Biochemist: The target is a Pseudomonadota protein containing the C-terminal domain of the DNA mimic DMP19. Its site spans helices and loops, mixing exposed tryptophans with charged residues. The binder is an antibody Fv.

Target: MSITNSPTWAQLEARWGHGFDTLLAQEQEAIALWWLEAETMNGRLDQYFWNSAGDQALIALRGLHALHMPVTAKAFGDALALFGPHYPERRDARMEVLEALEAAHGEDLFEAPSRLIQDLPEDFVQAALDRLTELYRHL

Starting design: VH: QVQLVQSGAEVKKPGASVKVSCKAFGYTFTSYSMHWVRQAPGQGLEWVGWIARNGTVARYAQKFQGRVTMTRDTSISTAYMELSRLRSDDTAVYYCARLGVYYPRNYFEYWGQGTMVTVSS VL: DIQMTQSPSSVSASVGDRVTIACQASQSIYTDLNWYQQRPGKAPQLLIYKASTLQSGVPSRFSGSGSGTDFTLTINSLQPEDFATYYCQQNEDIISTFGGGTKLEIK

Modelled complex:
Amino acid sequence: MSITNSPTWAQLEARWGHGFDTLLAQEQEAIALWWLEAETMNGRLDQYFWNSAGDQALIALRGLHALHMPVTAKAFGDALALFGPHYPERRDARMEVLEALEAAHGEDLFEAPSRLIQDLPEDFVQAALDRLTELYRHL
Amino acid sequence: QVQLVQSGAEVKKPGASVKVSCKAFGYTFTSYSMHWVRQAPGQGLEWVGWIARNGTVARYAQKFQGRVTMTRDTSISTAYMELSRLRSDDTAVYYCARLGVYYPRNYFEYWGQGTMVTVSS
Amino acid sequence: DIQMTQSPSSVSASVGDRVTIACQASQSIYTDLNWYQQRPGKAPQLLIYKASTLQSGVPSRFSGSGSGTDFTLTINSLQPEDFATYYCQQNEDIISTFGGGTKLEIK
Repeated sequence: MSITNSPTWAQLEARWGHGFDTLLAQEQEAIALWWLEAETMNGRLDQYFWNSAGDQALIALRGLHALHMPVTAKAFGDALALFGPHYPERRDARMEVLEALEAAHGEDLFEAPSRLIQDLPEDFVQAALDRLTELYRHL
Repeated sequence: QVQLVQSGAEVKKPGASVKVSCKAFGYTFTSYSMHWVRQAPGQGLEWVGWIARNGTVARYAQKFQGRVTMTRDTSISTAYMELSRLRSDDTAVYYCARLGVYYPRNYFEYWGQGTMVTVSS
Repeated sequence: DIQMTQSPSSVSASVGDRVTIACQASQSIYTDLNWYQQRPGKAPQLLIYKASTLQSGVPSRFSGSGSGTDFTLTINSLQPEDFATYYCQQNEDIISTFGGGTKLEIK
């Protein structure tokens, strides 16, 4: 079950080729949520936060709220809060914080919120895609 | 204890399809994704794609988009990779691989033994 | 799109030698660089992850170093079982890129 074969995703990819910052907020949120799912399903949230996809975490959270994904947003928000009041959006700063968190709390710090997201209580990537499909019909 | 056991070698003609299996042992299958990597004879390693731990999401390298499908059957702890419209340059050993458990989890710690797929006319 | 350049493509060495293999990324990958060993007819095996961390069971004669764009695998006091092909891999996200490989041959 891959959304990357959909016409909506193809249109998003074409527009994404002109630069992430040129995209509509809903488009940025779809991409951020696609990466949140991909990294978290491939590893856990600690992998997501370690990797470059974690630069988009605040955009992903905004998307979860806009799409009314409260279970996922709660779990993800709780994980974000572990970084303190200012989430490190730059990867090099974030990698340093993650290493400190692991040293202080162990490698299972993100296990519980990762499990909740991995169970996909809400199909947030499909919801983001559906929203884009509707948006593109009116362009 | 972790072990990935793949299906046997295949010989195919151009235009056909092949489906390679990878059976997992020694860990909770539904807790990890499965990656696929191939290696043409005398060549290096090339990432093909991955399938999520519960099978709901798969991502493929761009060169394989539209020709590869990855699936999994959690009841028998087995992942599959199917490649269609085979060409002679798809001749390769295909490996399944799993990520490690130590932070950060972005390396392939366990590999299947490989499945040789030969595409010849 | 991150390109990984490995050098040399092959090297001949004798048992007991010290061998250094280089891997260069087209842009910074921080420490997201792994090293694999592949013996003829076998699947690759992880040697080093996170640039410099040895996988469990890997002999201490192997070491990795570097960050950013330039990385090195060093094998001190080469053994007969070390004659293999070595690959670096970056994965700053789930989409991985491998280097072209370095074949280490007995002299």

Structural biologist: The structures are computed, so every effect on binding is a prediction rather than a measurement. Numbering is sequential along each chain. Antibody residues carry VH or VL; the others belong to the target.

Biochemist: Tell me if VH S33A with VL T31E compromises binding. The serine hydrogen-bonds to N42, while the threonine grazes target W50 and M95.

Structural biologist: No, predicted binding is intact. Alanine rests against N42 without those hydrogen bonds, suggesting they are dispensable here, and the glutamate finds no lasting partner. The start remains the incumbent, the best design so far, on which each new one is built.

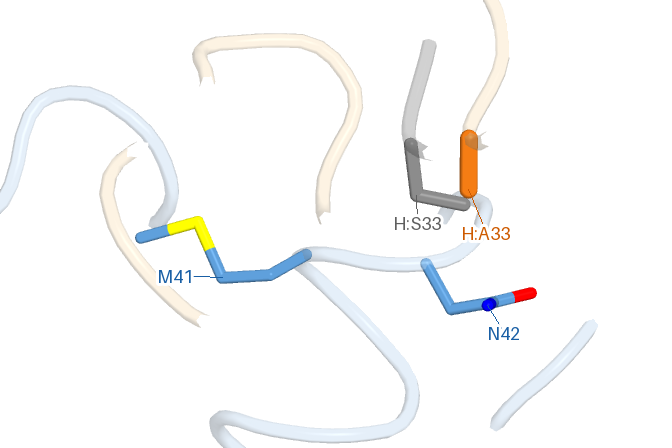
VH S33A beside M41 and N42, with the old side chain gray, the new one orange and target residues blue. Only one of the repeated predictions is pictured each time, with dashes for its possible hydrogen bonds; the description keeps to bonds found in a majority of the models.

Biochemist: VH W50 lies against A38, M41 and N42, and VH N106 brushes Q47, target W50 and N51. Would you keep VH W50V with VH N106T, or drop it?

Structural biologist: Drop it; predicted binding suffers badly. No reliable pose emerges. Valine may be too small to replace the ring, though either change could be responsible.

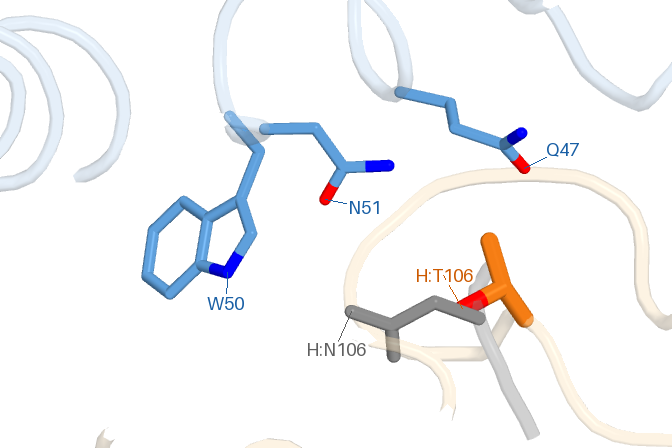
VH N106T with target Q47, W50 and N51.

Biochemist: What does VH W50M with VH A52M do to binding? That replaces the same tryptophan and an alanine touching M41.

Structural biologist: It weakens predicted binding and leaves the pose uncertain. Flexible methionine may substitute poorly for a flat ring, or crowd the alanine's space.

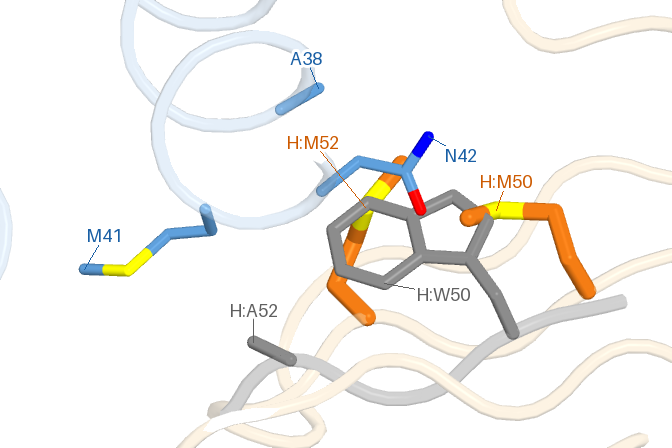
VH W50M and VH A52M near A38, M41 and N42.

Biochemist: VH R53 contacts M41 and hydrogen-bonds to Q118, and the VH A58 backbone bonds to S2. How's binding affected by VH R53Q with VH A58P?

Structural biologist: Negatively, in the prediction. Glutamine still bonds to Q118 but leaves M41, and proline only skims T4. Proline restricts the backbone and lacks an amide hydrogen, which may explain the lost S2 bond.

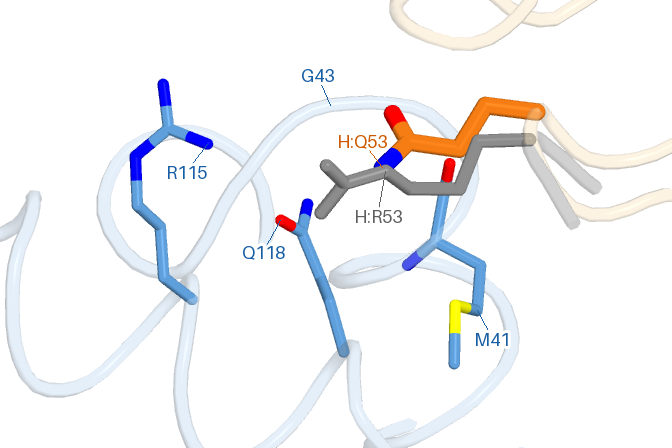
VH R53Q among M41, G43, R115 and Q118.

Biochemist: Should the combination of VH T56F, VH R59W and VL D32W be avoided? The threonine grazes M1 and L120, the arginine touches W34, and the aspartate bonds to target W50 and R91.

Structural biologist: Yes, predicted binding drops. VH F56 brushes the target's N-terminus, VH W59 meets W34 and W35, and VL W32 lies against target W50. That packing may not repay the aspartate's lost hydrogen bond and salt bridge.

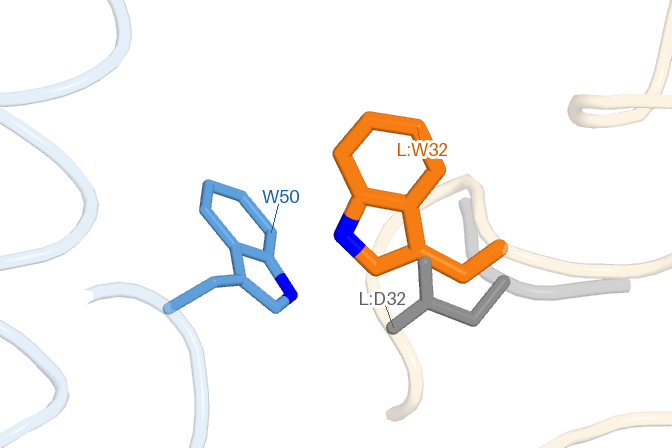
VL D32W beside target W50, with the old binder laid onto the new pose.

Biochemist: VH Y103 contacts D46, target W50, L98 and E102; VH R105 pairs with D46 near the like-charged R44. Tell me if VH Y103N with VH R105T compromises binding.

Structural biologist: Yes, modelled binding is compromised. Both shorter side chains hardly reach the target, so lost packing and the missing salt bridge probably outweigh any relief from repulsion.

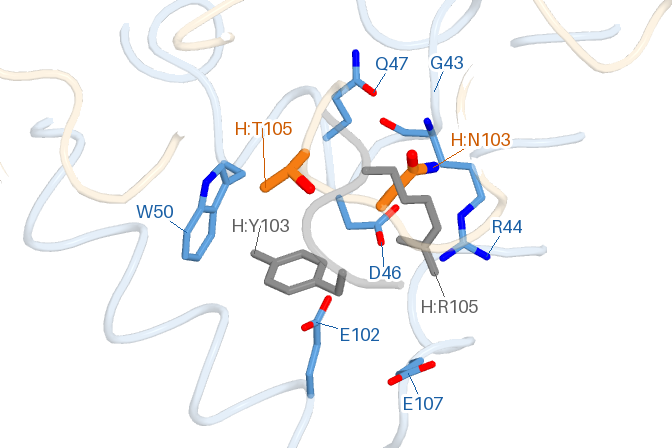
VH Y103N and VH R105T with R44, D46, target W50 and E102.

Biochemist: Would you keep a design with VH R105Y, VL N91L and VL I94Y? Besides that arginine, it replaces an asparagine grazing N51 and an isoleucine nestled among W35, A38, E39 and N42.

Structural biologist: Drop it; computed binding suffers greatly, with no dependable pose. Tyrosine might overfill the isoleucine's niche, but the arginine's charge is gone too.

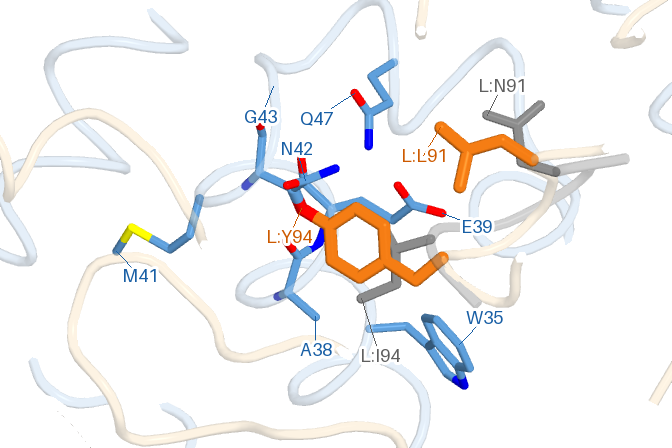
VL I94Y and VL N91L near W35, A38, E39 and N42.

Biochemist: What do VH S33M, VL Y30F and VL D32S do together? The serine bonds to N42, the tyrosine covers R91, D92 and M95, and the aspartate holds target W50 and R91.

Structural biologist: They weaken predicted binding sharply. Without a trustworthy pose, crowding of N42 by methionine is only a guess.

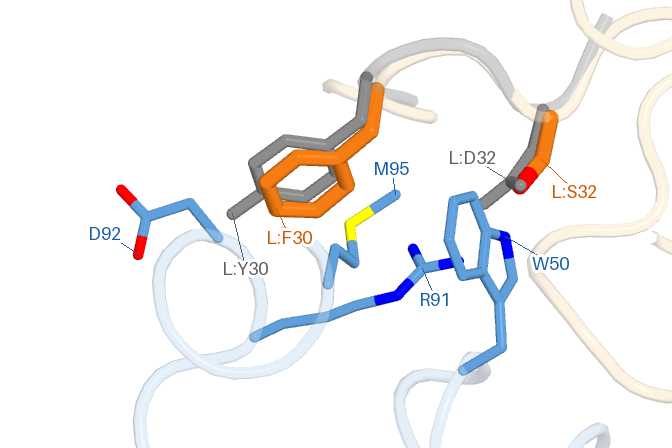
VL Y30F and VL D32S with target W50, R91, D92 and M95, the variant laid onto the earlier design's pose.

Biochemist: How's binding affected by VH R53L with VL E92L? The arginine meets M41 and Q118; the glutamate hydrogen-bonds to S52 and pairs with R91.

Structural biologist: Hardly at all, by prediction, so the incumbent stays. The leucines rest against Q118 and S52 respectively, perhaps offsetting the lost polar interactions.

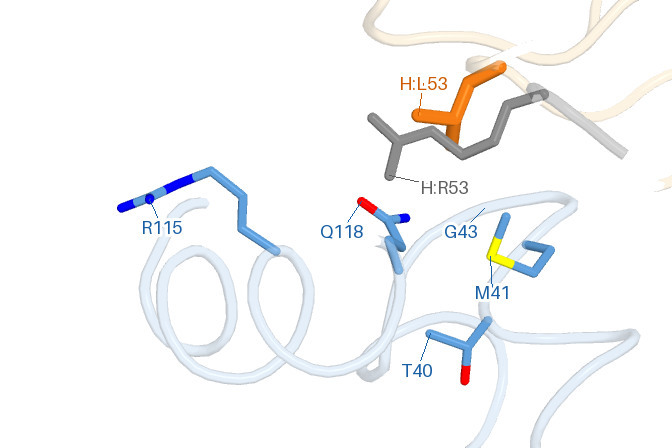
VH R53L near M41, R115 and Q118.

Biochemist: VH Y102 just brushes E107, and VL D93 sits against W35. Should VH Y102R with VL D93N be avoided?

Structural biologist: No, it greatly boosts predicted binding and becomes the incumbent. The arginine has no persistent contact, the asparagine still touches W35, and VH Q65 gains a hydrogen bond to T4. These contacts hardly explain so large a gain. Both changes make the antibody more positive, which may suit this acidic target.

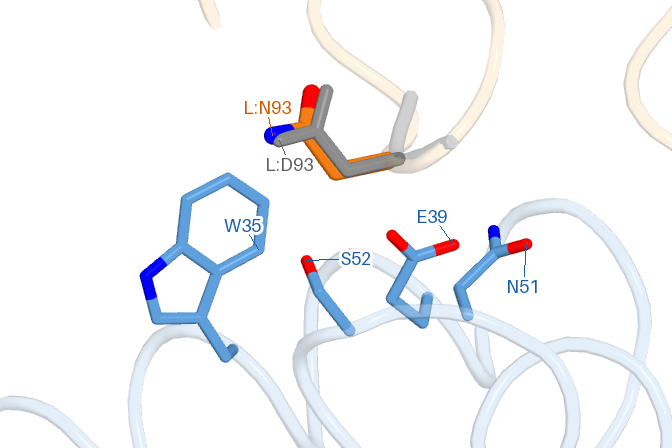
VL D93N beside W35, E39, N51 and S52.

Biochemist: Now VH R53 bonds to Q118, VH Y103 covers the patch around target W50, and VL N93 touches W35. Tell me if VH R53P, VH Y103L and VL N93S compromise binding.

Structural biologist: They don't; predicted binding strengthens, and all three carry forward. Proline meets M41, while serine has no stable contact. Leucine retains D46, target W50 and L98, adds E99, and bonds through its backbone to E102. A better nonpolar fit may help, as may new bonds from VH S31 to R44 and R115.

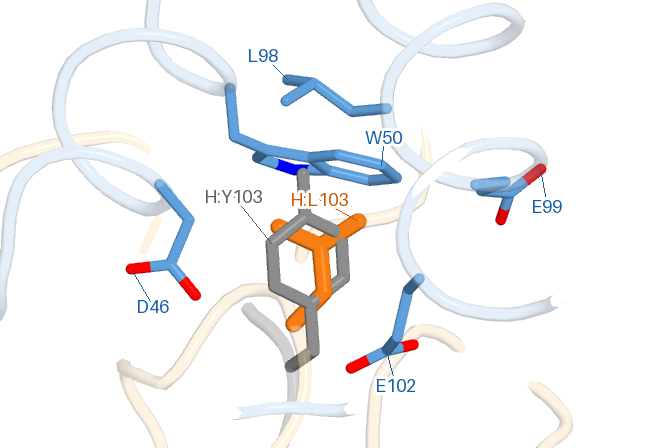
VH Y103L among target D46, W50, L98, E99 and E102.

Biochemist: Would you keep VH L103F with VH R105Y? That replaces the new leucine and the arginine engaging D46, R44 and the E107 backbone.

Structural biologist: Drop it; modelled binding suffers. Phenylalanine keeps much of the packing but loses the E102 bond. Tyrosine hydrogen-bonds to D46, probably a poor exchange for a salt bridge.

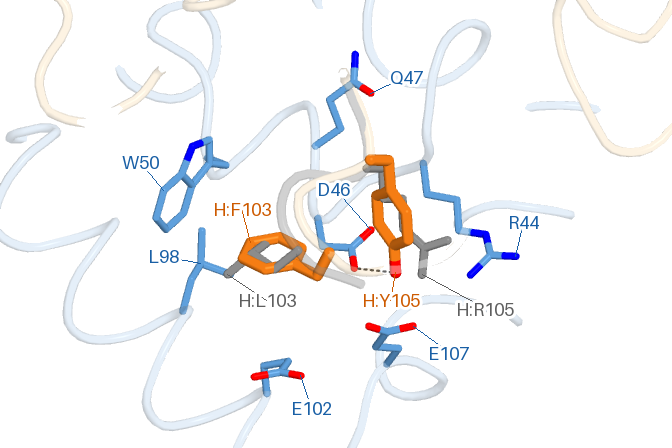
VH L103F and VH R105Y near target D46, W50, E102 and E107.

Biochemist: What do VH Y32R, VH N54R and VL Y30F do to binding? In that order, the old residues graze R44, bond to the Q118 backbone, and cover R91 and M95.

Structural biologist: They weaken predicted binding. Phenylalanine preserves its patch and VH R54 pairs with D119, but the arginines approach R44 and R115. Local repulsion is a plausible cause, even on an acidic target.

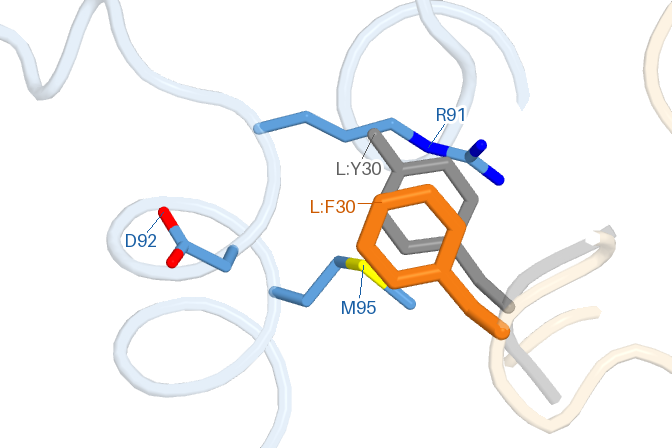
VL Y30F beside R91, D92 and M95.

Biochemist: How's binding affected by VH L99I, VL D32S and VL E92D? The leucine touches N42; both acids pair with R91, and they hydrogen-bond to target W50 and S52 respectively.

Structural biologist: Positively, in the prediction, giving a new incumbent. Isoleucine only skims N42 and G43, serine keeps the bond to target W50, and VL D92 holds S52 and R91. VH H35 also regains a hydrogen bond to N42. One acid may suffice for R91, though no single change can take the credit.

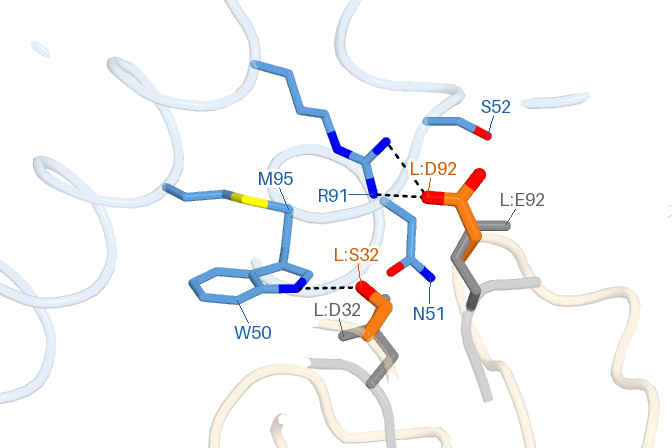
VL E92D and VL D32S with target W50, S52 and R91.

Biochemist: VH R102 now forms a salt bridge with E107, and VL N91 grazes N51. Should VH R102D with VL N91Y be avoided?

Structural biologist: Yes, expected binding drops. The aspartate finds no steady partner, and the tyrosine merely brushes N51. Reversing the charge near E107 is the likelier cause.

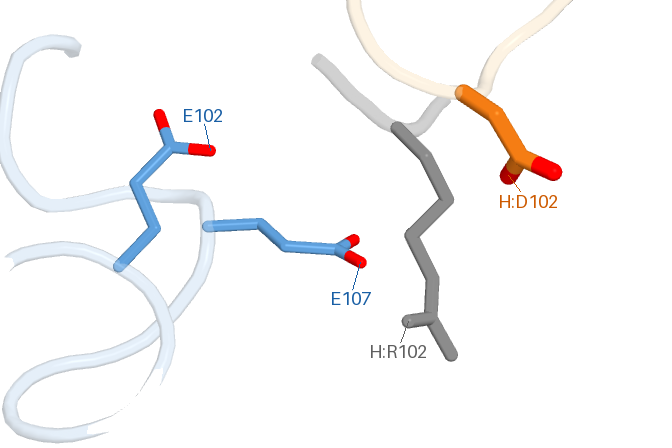
VH R102D near E102 and E107.

Biochemist: Which design is best overall?

Structural biologist: The incumbent, predicted to bind far better than the start. It carries VH R53P, VH L99I, VH Y102R, VH Y103L, VL D32S, VL E92D and VL D93S.

Final design: VH: QVQLVQSGAEVKKPGASVKVSCKAFGYTFTSYSMHWVRQAPGQGLEWVGWIAPNGTVARYAQKFQGRVTMTRDTSISTAYMELSRLRSDDTAVYYCARIGVRLPRNYFEYWGQGTMVTVSS VL: DIQMTQSPSSVSASVGDRVTIACQASQSIYTSLNWYQQRPGKAPQLLIYKASTLQSGVPSRFSGSGSGTDFTLTINSLQPEDFATYYCQQNDSIISTFGGGTKLEIK

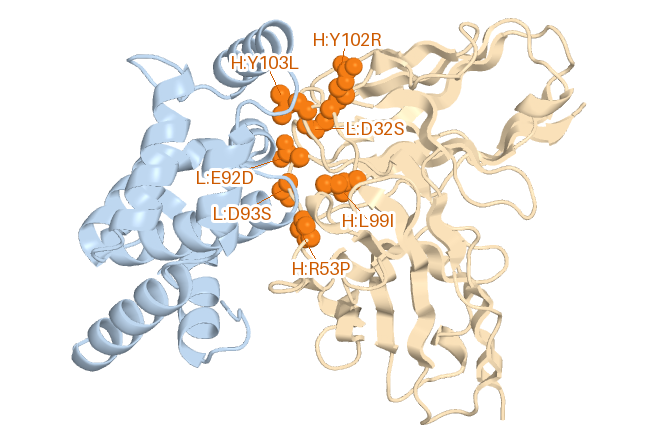
The final complex, with the target pale blue, the binder pale orange and side chains that differ from the start as orange spheres.

Biochemist: So what does this target want from a binder?

Structural biologist: The predictions favor fitted nonpolar contacts: aromatic VH W50 over A38, M41 and N42, branched VL I94 beside W35, VH L103 and VH P104 against target W50, and a ring at VL position 30 over R91 and M95. Around these, they favor hydrogen bonds from VH S33, VH H35 and VL S32, and matched charges: VH R105 with D46, VH R102 with E107, VL K50 with E99, and VL D92 with R91.

They disfavor designs that shrink VH W50, replace VH R105, make VH position 102 acidic, put arginines near R44 and R115, or add bulk at VH position 33 or VL positions 32 and 94. Because the changes come in groups, each preference remains an inference.